The target is a post-transcriptional regulator family protein from Kurthia.

Target sequence: MMPFESLFQKLQTVLNMKCEDLQAQGVEQPNPSVIWHYFVHQQWCDVESEEEMHIHQMVSDLLALTKQQYCTYIEQTSYKMTPFAELEEEEIAALLES

Starting binder, an 82-residue minibinder: SDRLISMLIAIRDQVESFPVPELIRSVFRVLDAIEREVPERNKPDAKRAAKRIRKMGRRAQTKQDVKRVIKQAMLAVIRYNN

Computed backbone of the complex, before any changes:
């Protein structure tokens, strides 16, 4: 189950925009689920409910993600050799929880 | 500002479904709303940003151009309507 599932679905457009940006910067097969988990665990981790989330602030955060932040997160979670695009959403969530 | 972002997301979702001129017209309606709703302290800056974005929109010829215009409109909402 993706954290904040409703918001994840609503913001797919912005996640795809960021993936296009990262790909243009040389990231191979950027994964919107990885971006989402990065923010949930690193920047939005203190949010207790979806009602505390404002879409404009989330979009601001998502668009500000740098290539270095994305790639560093991949390295820390040991996925740099296998793109998340090859894993199903459930598999990614399970691996990030461990 | 969440409503303005949601309108731009909706336009972006439909980018492959409509001709460039129609998409740009829709973005311009959102730019009008941005300028109406921006705090008074930000009106000069928002007006300048909207002018630049409209120039980009008038020059847009491809769906990729439209995507860039939409992104700039989102950034304007983030920067000025908060």
């Amino acid at each position: 189950m993706m954290p904040f599932e409703s918001l994840f679905q609503k913001l797919q457009t912005v996640l795809n925009m960021k993936c296009e940006d990262l790909q243009a910067q040389g990231v191979e097969q950027p994964n919107p689920s990885v971006i989402w988990h990065y923010f949930v665990h690193q920047q939005w981790c203190d949010v207790e409910s979806e009602e505390e989330m404002h879409i404009h602030q989330m979009v601001s955060d998502l668009l500000a993600l740098t290539k270095q932040q994305y790639c560093t997160y991949i390295e820390q979670t040991s996925y740099k050799m296998t793109p998340f695009a090859e894993l199903e959403e459930e598999e990614i969530a399970a691996l990030l929880e461990s | 500002s969440d409503r303005l972002i949601s309108m731009l997301i909706a336009i972006r979702d439909q980018v492959e479904s409509f001709p460039v001129p129609e998409l740009i017209r829709s973005v311009f309606r959102v730019l009008d709303a941005i300028e109406r709703e921006v705090p008074e302290r930000n009106k000069p800056d928002a007006k300048r940003a909207a002018k630049r974005i409209r120039k980009m929109g008038r020059r847009a010829q491809t769906k990729q151009d439209v995507k860039r215009v939409i992104k700039q409109a989102m950034l304007a909402v983030i920067r000025y309507n908060n």

All structures and outcomes described here were computed, and none was measured in an experiment.

## Candidate 1

The substitutions were I9L, R12Y and L75A. In the binder's first helix, Ile9 lay against target Thr13 and Val14, while Arg12 touched target Thr13 and formed a salt bridge with Glu20. Binder Leu75, in the fourth helix, only grazed target Leu63.

The candidate ranked worse, so the starting design remained the baseline. Leu9 kept the same partners, Tyr12 met target Thr13 and Met17 and hydrogen-bonded to Glu20, and Ala75 made no lasting contact. Trading a charge pair for a neutral bond may have cost something, as may shortening position 75.

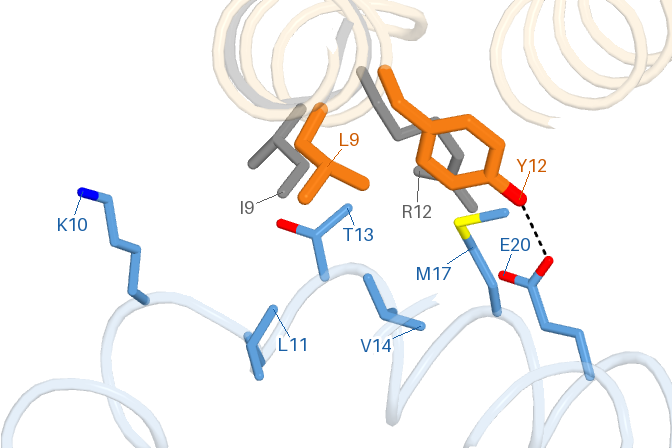
I9L and R12Y near target Thr13, Val14, Met17 and Glu20, with old side chains gray, new ones orange and target residues blue. The close-ups each come from a single predicted structure, whose polar contacts are dashed; the description keeps to bonds found in a majority of the models.

## Candidate 2

Next came I5L, R12N and N82T. Binder Ile5 and the terminal Asn82 both rested on target His56, Asn82 adding a hydrogen bond, and Arg12 paired with target Glu20.

Predicted affinity fell sharply, and no reliable arrangement of the complex emerged. Asparagine is probably too short to replace arginine's reach and too polar for the nearby nonpolar surface, although the changes around His56 could also have been responsible.

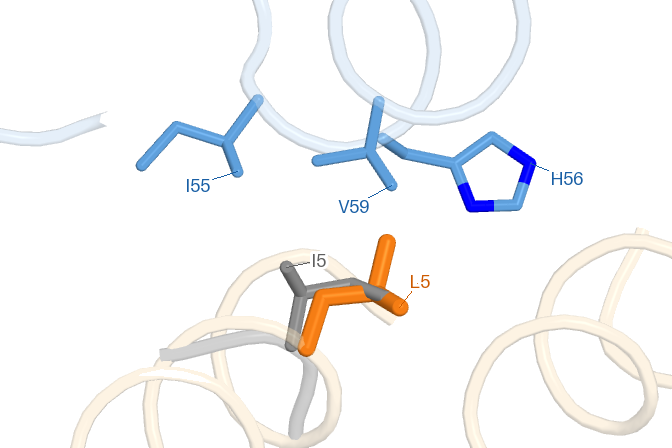
I5L beside target Ile55, His56 and Val59.

## Candidate 3

This candidate combined I9F, L75A and I78M. Binder Ile9 covered target Thr13 and Val14, Leu75 brushed target Leu63, and Ile78 sat against target Val59 and Ser60.

It was a far poorer predicted binder, with no trustworthy pose. Two compact, branched side chains had given way to a bulky ring and a flexible chain, which plausibly spoiled the fit of both contacting helices.

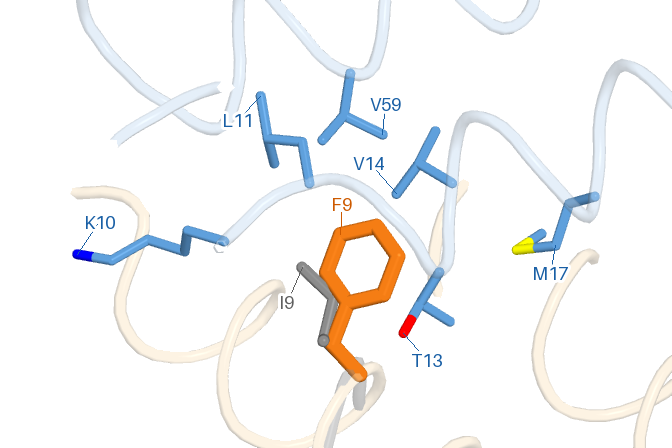
I9F, overlaid on the earlier pose, among target Lys10, Thr13, Val14 and Met17.

## Candidate 4

I9L and L75I swapped isomers at the binder residues that met target Thr13 and Val14 and, faintly, Leu63.

The pair was computed to be strongly unfavorable, and the binder could not be placed with confidence. Leu9 had kept its contacts in candidate 1, which casts some suspicion on Ile75, whose branching close to the backbone suits a helix less well. Neither was tested alone.

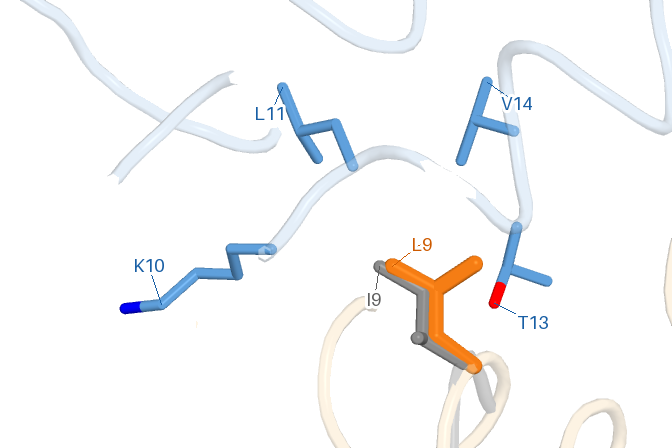
I9L, overlaid on the earlier pose, near target Leu11, Thr13 and Val14.

## Candidate 5

I5W and S6M enlarged neighboring residues in the binder's first helix. Ile5 had leaned on target His56, and Ser6 had just reached target Ile55.

The result ranked far worse and gave no dependable binding geometry. Tryptophan and methionine together may have needed more room than this end of the interface offered.

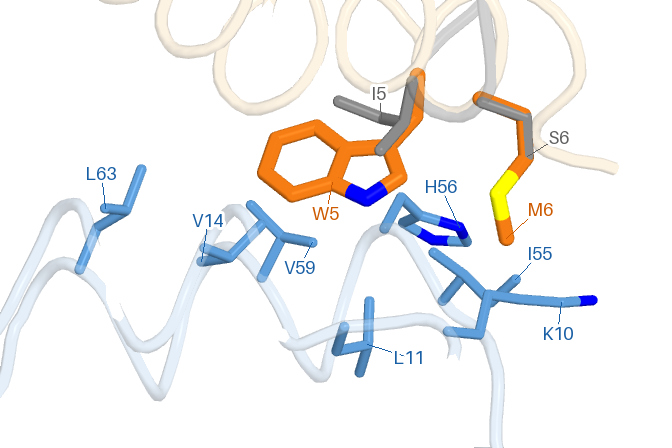
I5W and S6M, overlaid on the earlier pose, near target Lys10, Ile55, His56 and Val59.

## Candidate 6

R12T and K71A replaced two long, positive binder side chains. Arg12 bridged to target Glu20, while Lys71 lay along target Met17 and bridged to Asp21.

These substitutions were predicted to destabilize the complex severely, leaving its arrangement uncertain. The likely problem was that both salt bridges disappeared with little nonpolar surface offered in return.

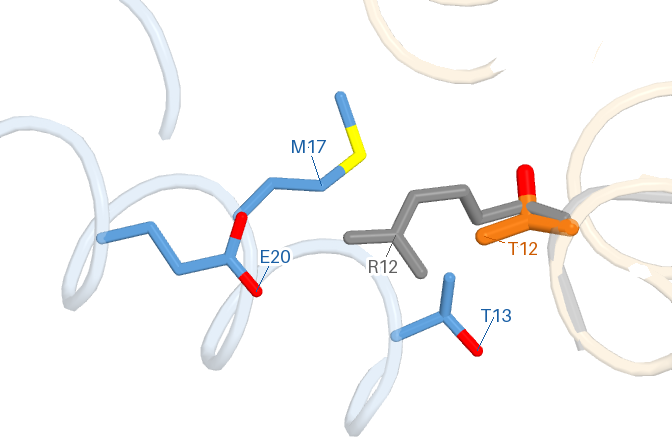
R12T, overlaid on the earlier pose, facing target Thr13, Met17 and Glu20.

## Candidate 7

The changes were R12L, S17Q and I53V. Binder Arg12 touched target Thr13 and paired with Glu20, whereas binder Ser17 and Ile53 had no persistent partners on the target.

Predicted affinity rose greatly, and this candidate became the baseline. Leu12 nestled against target Thr13, Val14 and Met17, while Gln17 and Val53 stayed out of contact. Binder Lys67 took over the salt bridge to target Glu20, and Leu75 settled onto target Leu63. Some contacts faded, including those of binder Ile9 with target Thr13 and binder Met74 with target Met17.

Leucine probably covered the nonpolar patch better than arginine, with little penalty because another residue satisfied Glu20. The other two substitutions may have contributed indirectly.

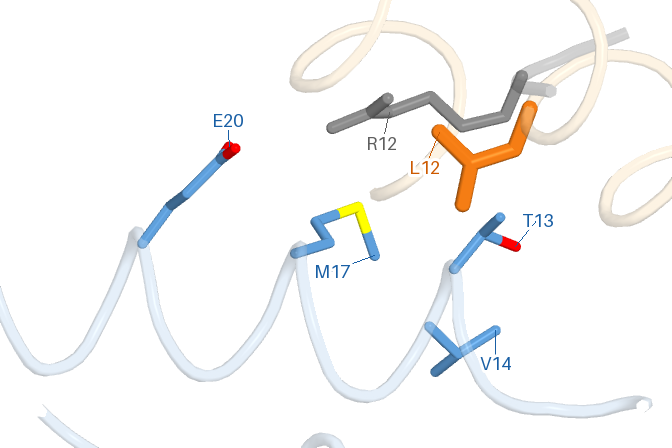
R12L with target Thr13, Val14, Met17 and Glu20.

## Candidate 8

S6A and M74L altered two lightly engaged binder residues. Ser6 skimmed target Ile55, and Met74 lay loosely among target Val14, Met17, Val59 and Leu63.

This candidate ranked far below the baseline. Leu74 pressed on target Leu63, but Ala6 had no regular partner. Binder Ser1 also left target His56, and Leu12 lost target Val14. The local gain may have come at the price of a poorer seat for the first helix.

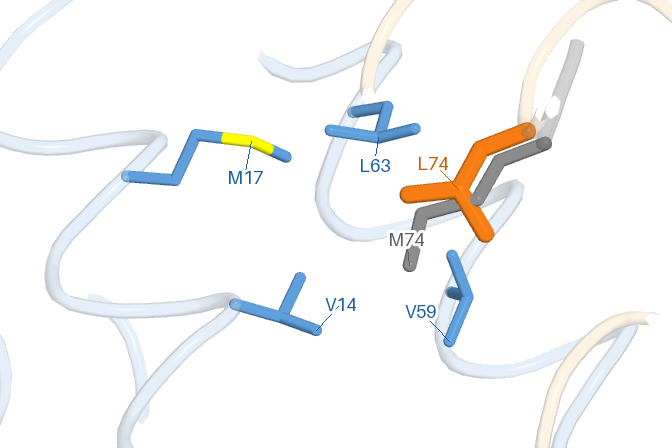
M74L among target Val14, Met17, Val59 and Leu63.

## Candidate 9

L12V and L75Y changed binder Leu12, which spanned target Thr13, Val14 and Met17, and Leu75, which rested on target Leu63.

A large drop in predicted affinity followed. Tyr75 still met Leu63, and binder Gln64 gained a hydrogen bond to target Glu20, but Val12 no longer reached Val14. Valine was probably too short to fill the patch, though the larger tyrosine may have shared the blame.

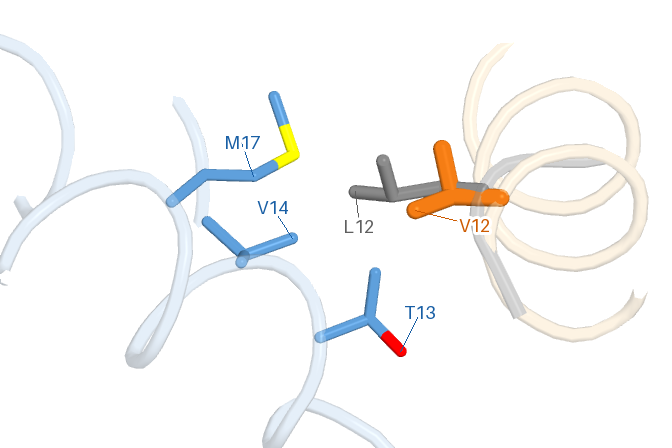
L12V against target Thr13, Val14 and Met17.

## Candidate 10

Here L12P came with K71I and L75K. Binder Leu12 covered the patch around target Val14, Lys71 engaged target Met17 and Asp21, and Leu75 contacted target Leu63.

The combination was computed to be highly unfavorable. Pro12 missed Val14, Ile71 touched Met17 and Leu63 but could not pair with Asp21, and Lys75 scarcely reached Leu63. Proline tends to disrupt helices and lysine suits a greasy partner poorly, so each substitution had a plausible cost.

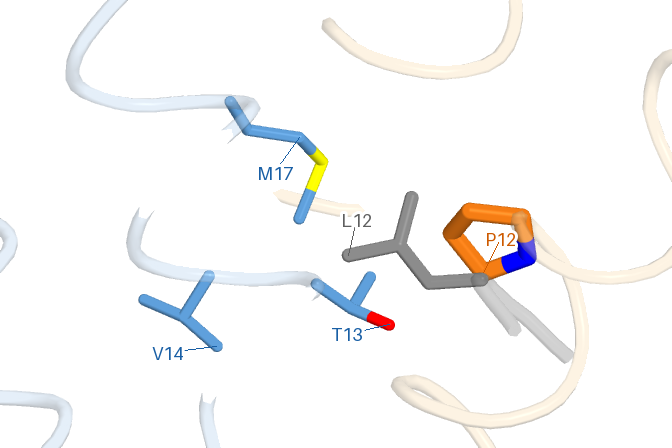
L12P next to target Thr13, Val14 and Met17.

## Candidate 11

S6T, L12F and K67E were introduced together. Binder Ser6 lay at the edge of target Ile55, Leu12 sat on target Thr13, Val14 and Met17, and Lys67 paired with target Glu20.

The candidate ranked much worse, and the prediction settled on no convincing complex. Glu67 would have turned attraction to Glu20 into repulsion, and phenylalanine may have been the wrong shape for leucine's place.

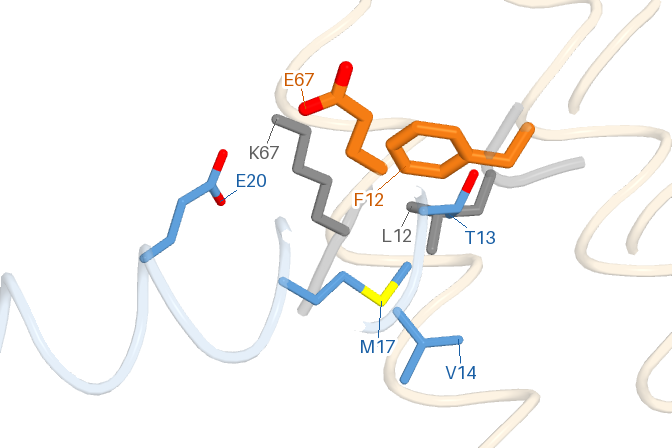
L12F and K67E near target Thr13, Val14, Met17 and Glu20.

## Candidate 12

The substitutions were D13E, R54K and K71E. Binder Asp13 touched and hydrogen-bonded to target Thr13, Arg54 had no stable target contact, and Lys71 met target Met17 and Asp21.

The set was predicted to destabilize the complex greatly. Glu13 kept touching Thr13 but lost the hydrogen bond, and Lys54 remained uninvolved. Glu71 stayed on Met17 while bringing a negative charge close to Asp21. Binder Arg68 picked up a salt bridge to that aspartate, apparently without making up for the repulsion and the lost bond.

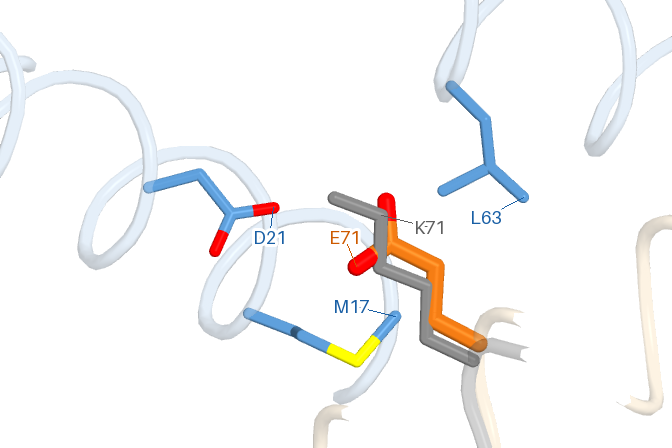
K71E beside target Met17, Asp21 and Leu63.

## Candidate 13

S6N and I11V both fell in the binder's first helix. Ser6 made only glancing contact with target Ile55, and Ile11 made none that lasted.

This was a better predicted binder, and it became the new baseline. Asn6 hydrogen-bonded to target Lys10, and binder Ile5 gained contact with target Ile55, although binder Asp13 no longer lay as snugly on target Thr13. Asparagine's amide offers a good acceptor for lysine and probably helped, but an indirect effect of Val11, still away from the target, could not be excluded.

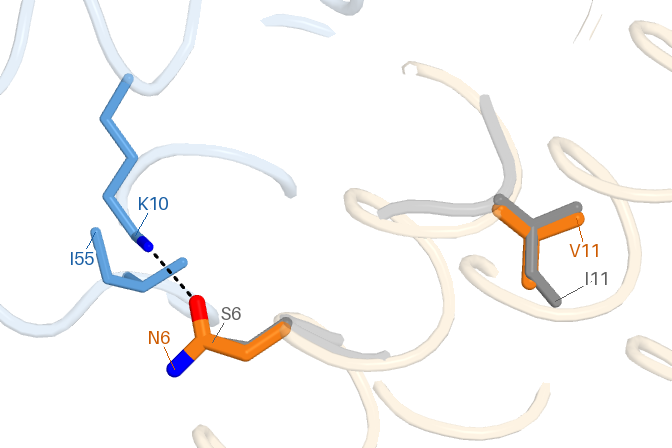
S6N and I11V with target Lys10 and Ile55.

## Candidate 14

A33E and R36K lay in the binder's second helix, where neither original residue engaged the target.

Predicted affinity was essentially unchanged, and the baseline was kept. The new side chains also stayed clear of the target, which probably explains why the added negative charge mattered so little.

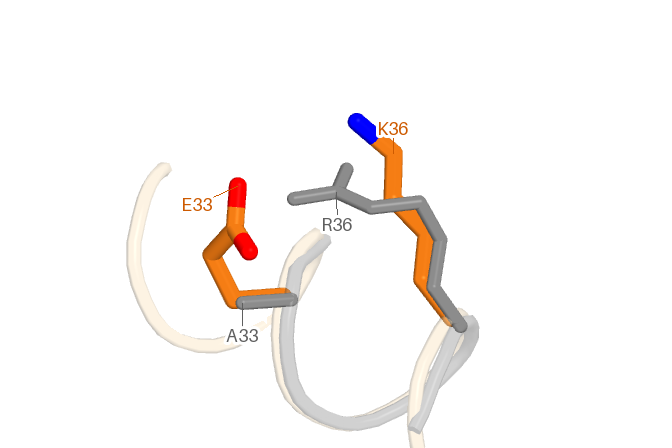
A33E and R36K, with no target residue near enough to be drawn.

## Candidate 15

D2V was paired with M74Y. Binder Asp2 touched target Ile55 and hydrogen-bonded to the backbone of Ile55 and His56, as well as to the His56 side chain. Binder Met74 now rested on target Leu63.

The candidate ranked far worse, without a credible docked structure. Valine's side chain cannot accept hydrogen bonds, so an anchor was probably lost, and tyrosine may have crowded the fourth helix.

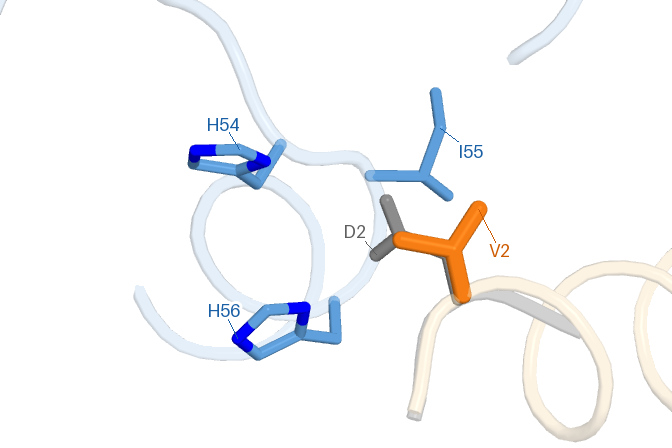
D2V, overlaid on the earlier pose, beside target His54, Ile55 and His56.

## Candidate 16

L12R restored the original arginine, alongside F18M and E40Q. Binder Leu12 contacted target Thr13, Val14 and Met17, while Phe18 and Glu40 lay outside the interface.

Predicted affinity fell. Arg12 regained the salt bridge to target Glu20 and touched Thr13 and Met17, but not Val14. Binder Ile9 returned to target Thr13 and Met74 to target Met17, while Leu75 left target Leu63. With Met18 and Gln40 making no contact, this partial reversal of candidate 7 supported the inference that leucine suited position 12 better.

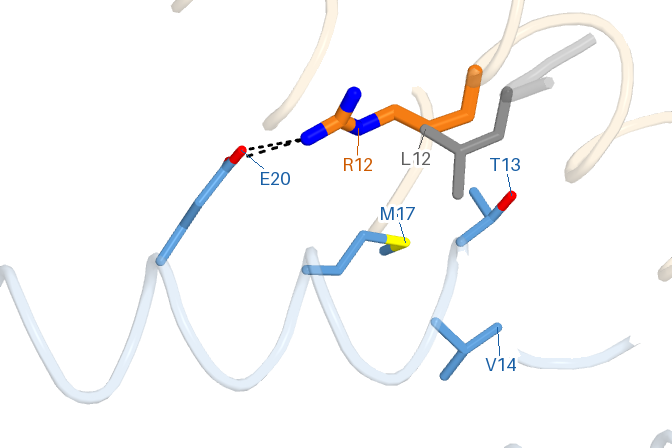
L12R with target Thr13, Val14, Met17 and Glu20.

## Candidate 17

D2Q and I9Y changed binder Asp2, hydrogen-bonded to target Ile55 and His56, and Ile9, which sat on target Val14.

The outcome was a much poorer predicted binder whose position was unresolved. Glutamine is longer than aspartate and uncharged, so it may not have reproduced those bonds. Tyrosine, like phenylalanine earlier, may have been too bulky at position 9.

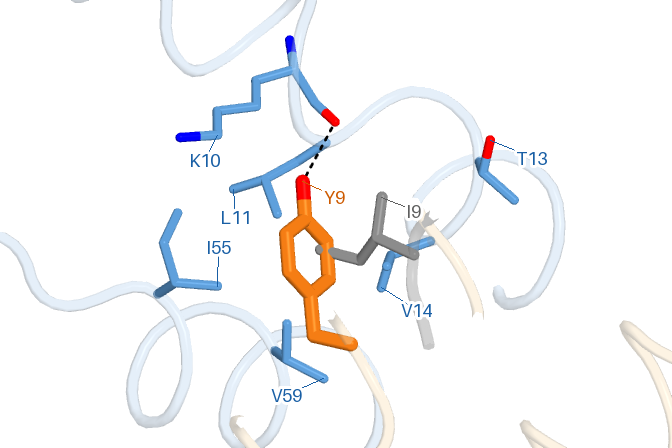
I9Y, overlaid on the earlier pose, among target Lys10, Thr13, Val14 and Val59.

## The resulting design

Candidate 13 was the best overall, carrying S6N, I11V, R12L, S17Q and I53V. It ranked far better than the starting design, and its interface was predicted with confidence.

Final sequence: SDRLINMLIAVLDQVEQFPVPELIRSVFRVLDAIEREVPERNKPDAKRAAKRVRKMGRRAQTKQDVKRVIKQAMLAVIRYNN

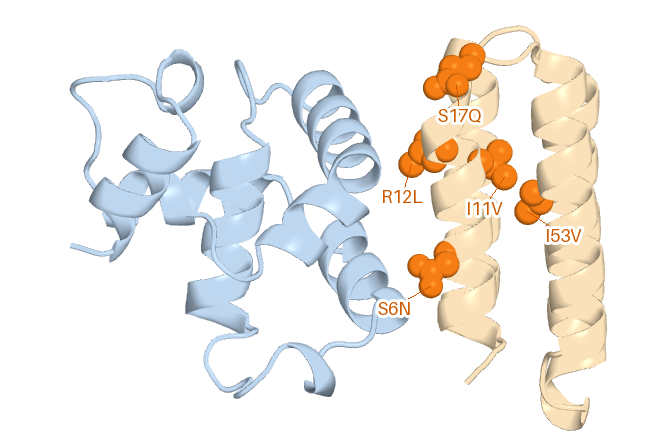
The whole final complex, with the target pale blue, the binder pale orange and side chains that differ from the start as orange spheres.

The predictions favored a nonpolar center built from the binder's first and fourth helices. Leucine at binder position 12 covered target Thr13, Val14 and Met17, and no other residue tried there was seen to reach Val14. Around it, binder Ile9 met target Val14, Ile5 met Ile55, His56 and Val59, Ile78 met Val59 and Ser60, and Met74 and Leu75 met Leu63.

At the rim, the predictions favored short hydrogen-bonding side chains: binder Asp2 for target Ile55 and His56, Asn6 for Lys10, and Asp13 for Thr13. The target's acidic Glu20 and Asp21 were matched by binder Lys67 and Lys71, with Gln64 also bonding to Glu20.

Because substitutions always came in groups, the warnings are inferences. The predictions argued against aromatic rings at the aliphatic contact positions, shortening Leu12, replacing Asp2, and placing negative charges opposite target Glu20 or Asp21.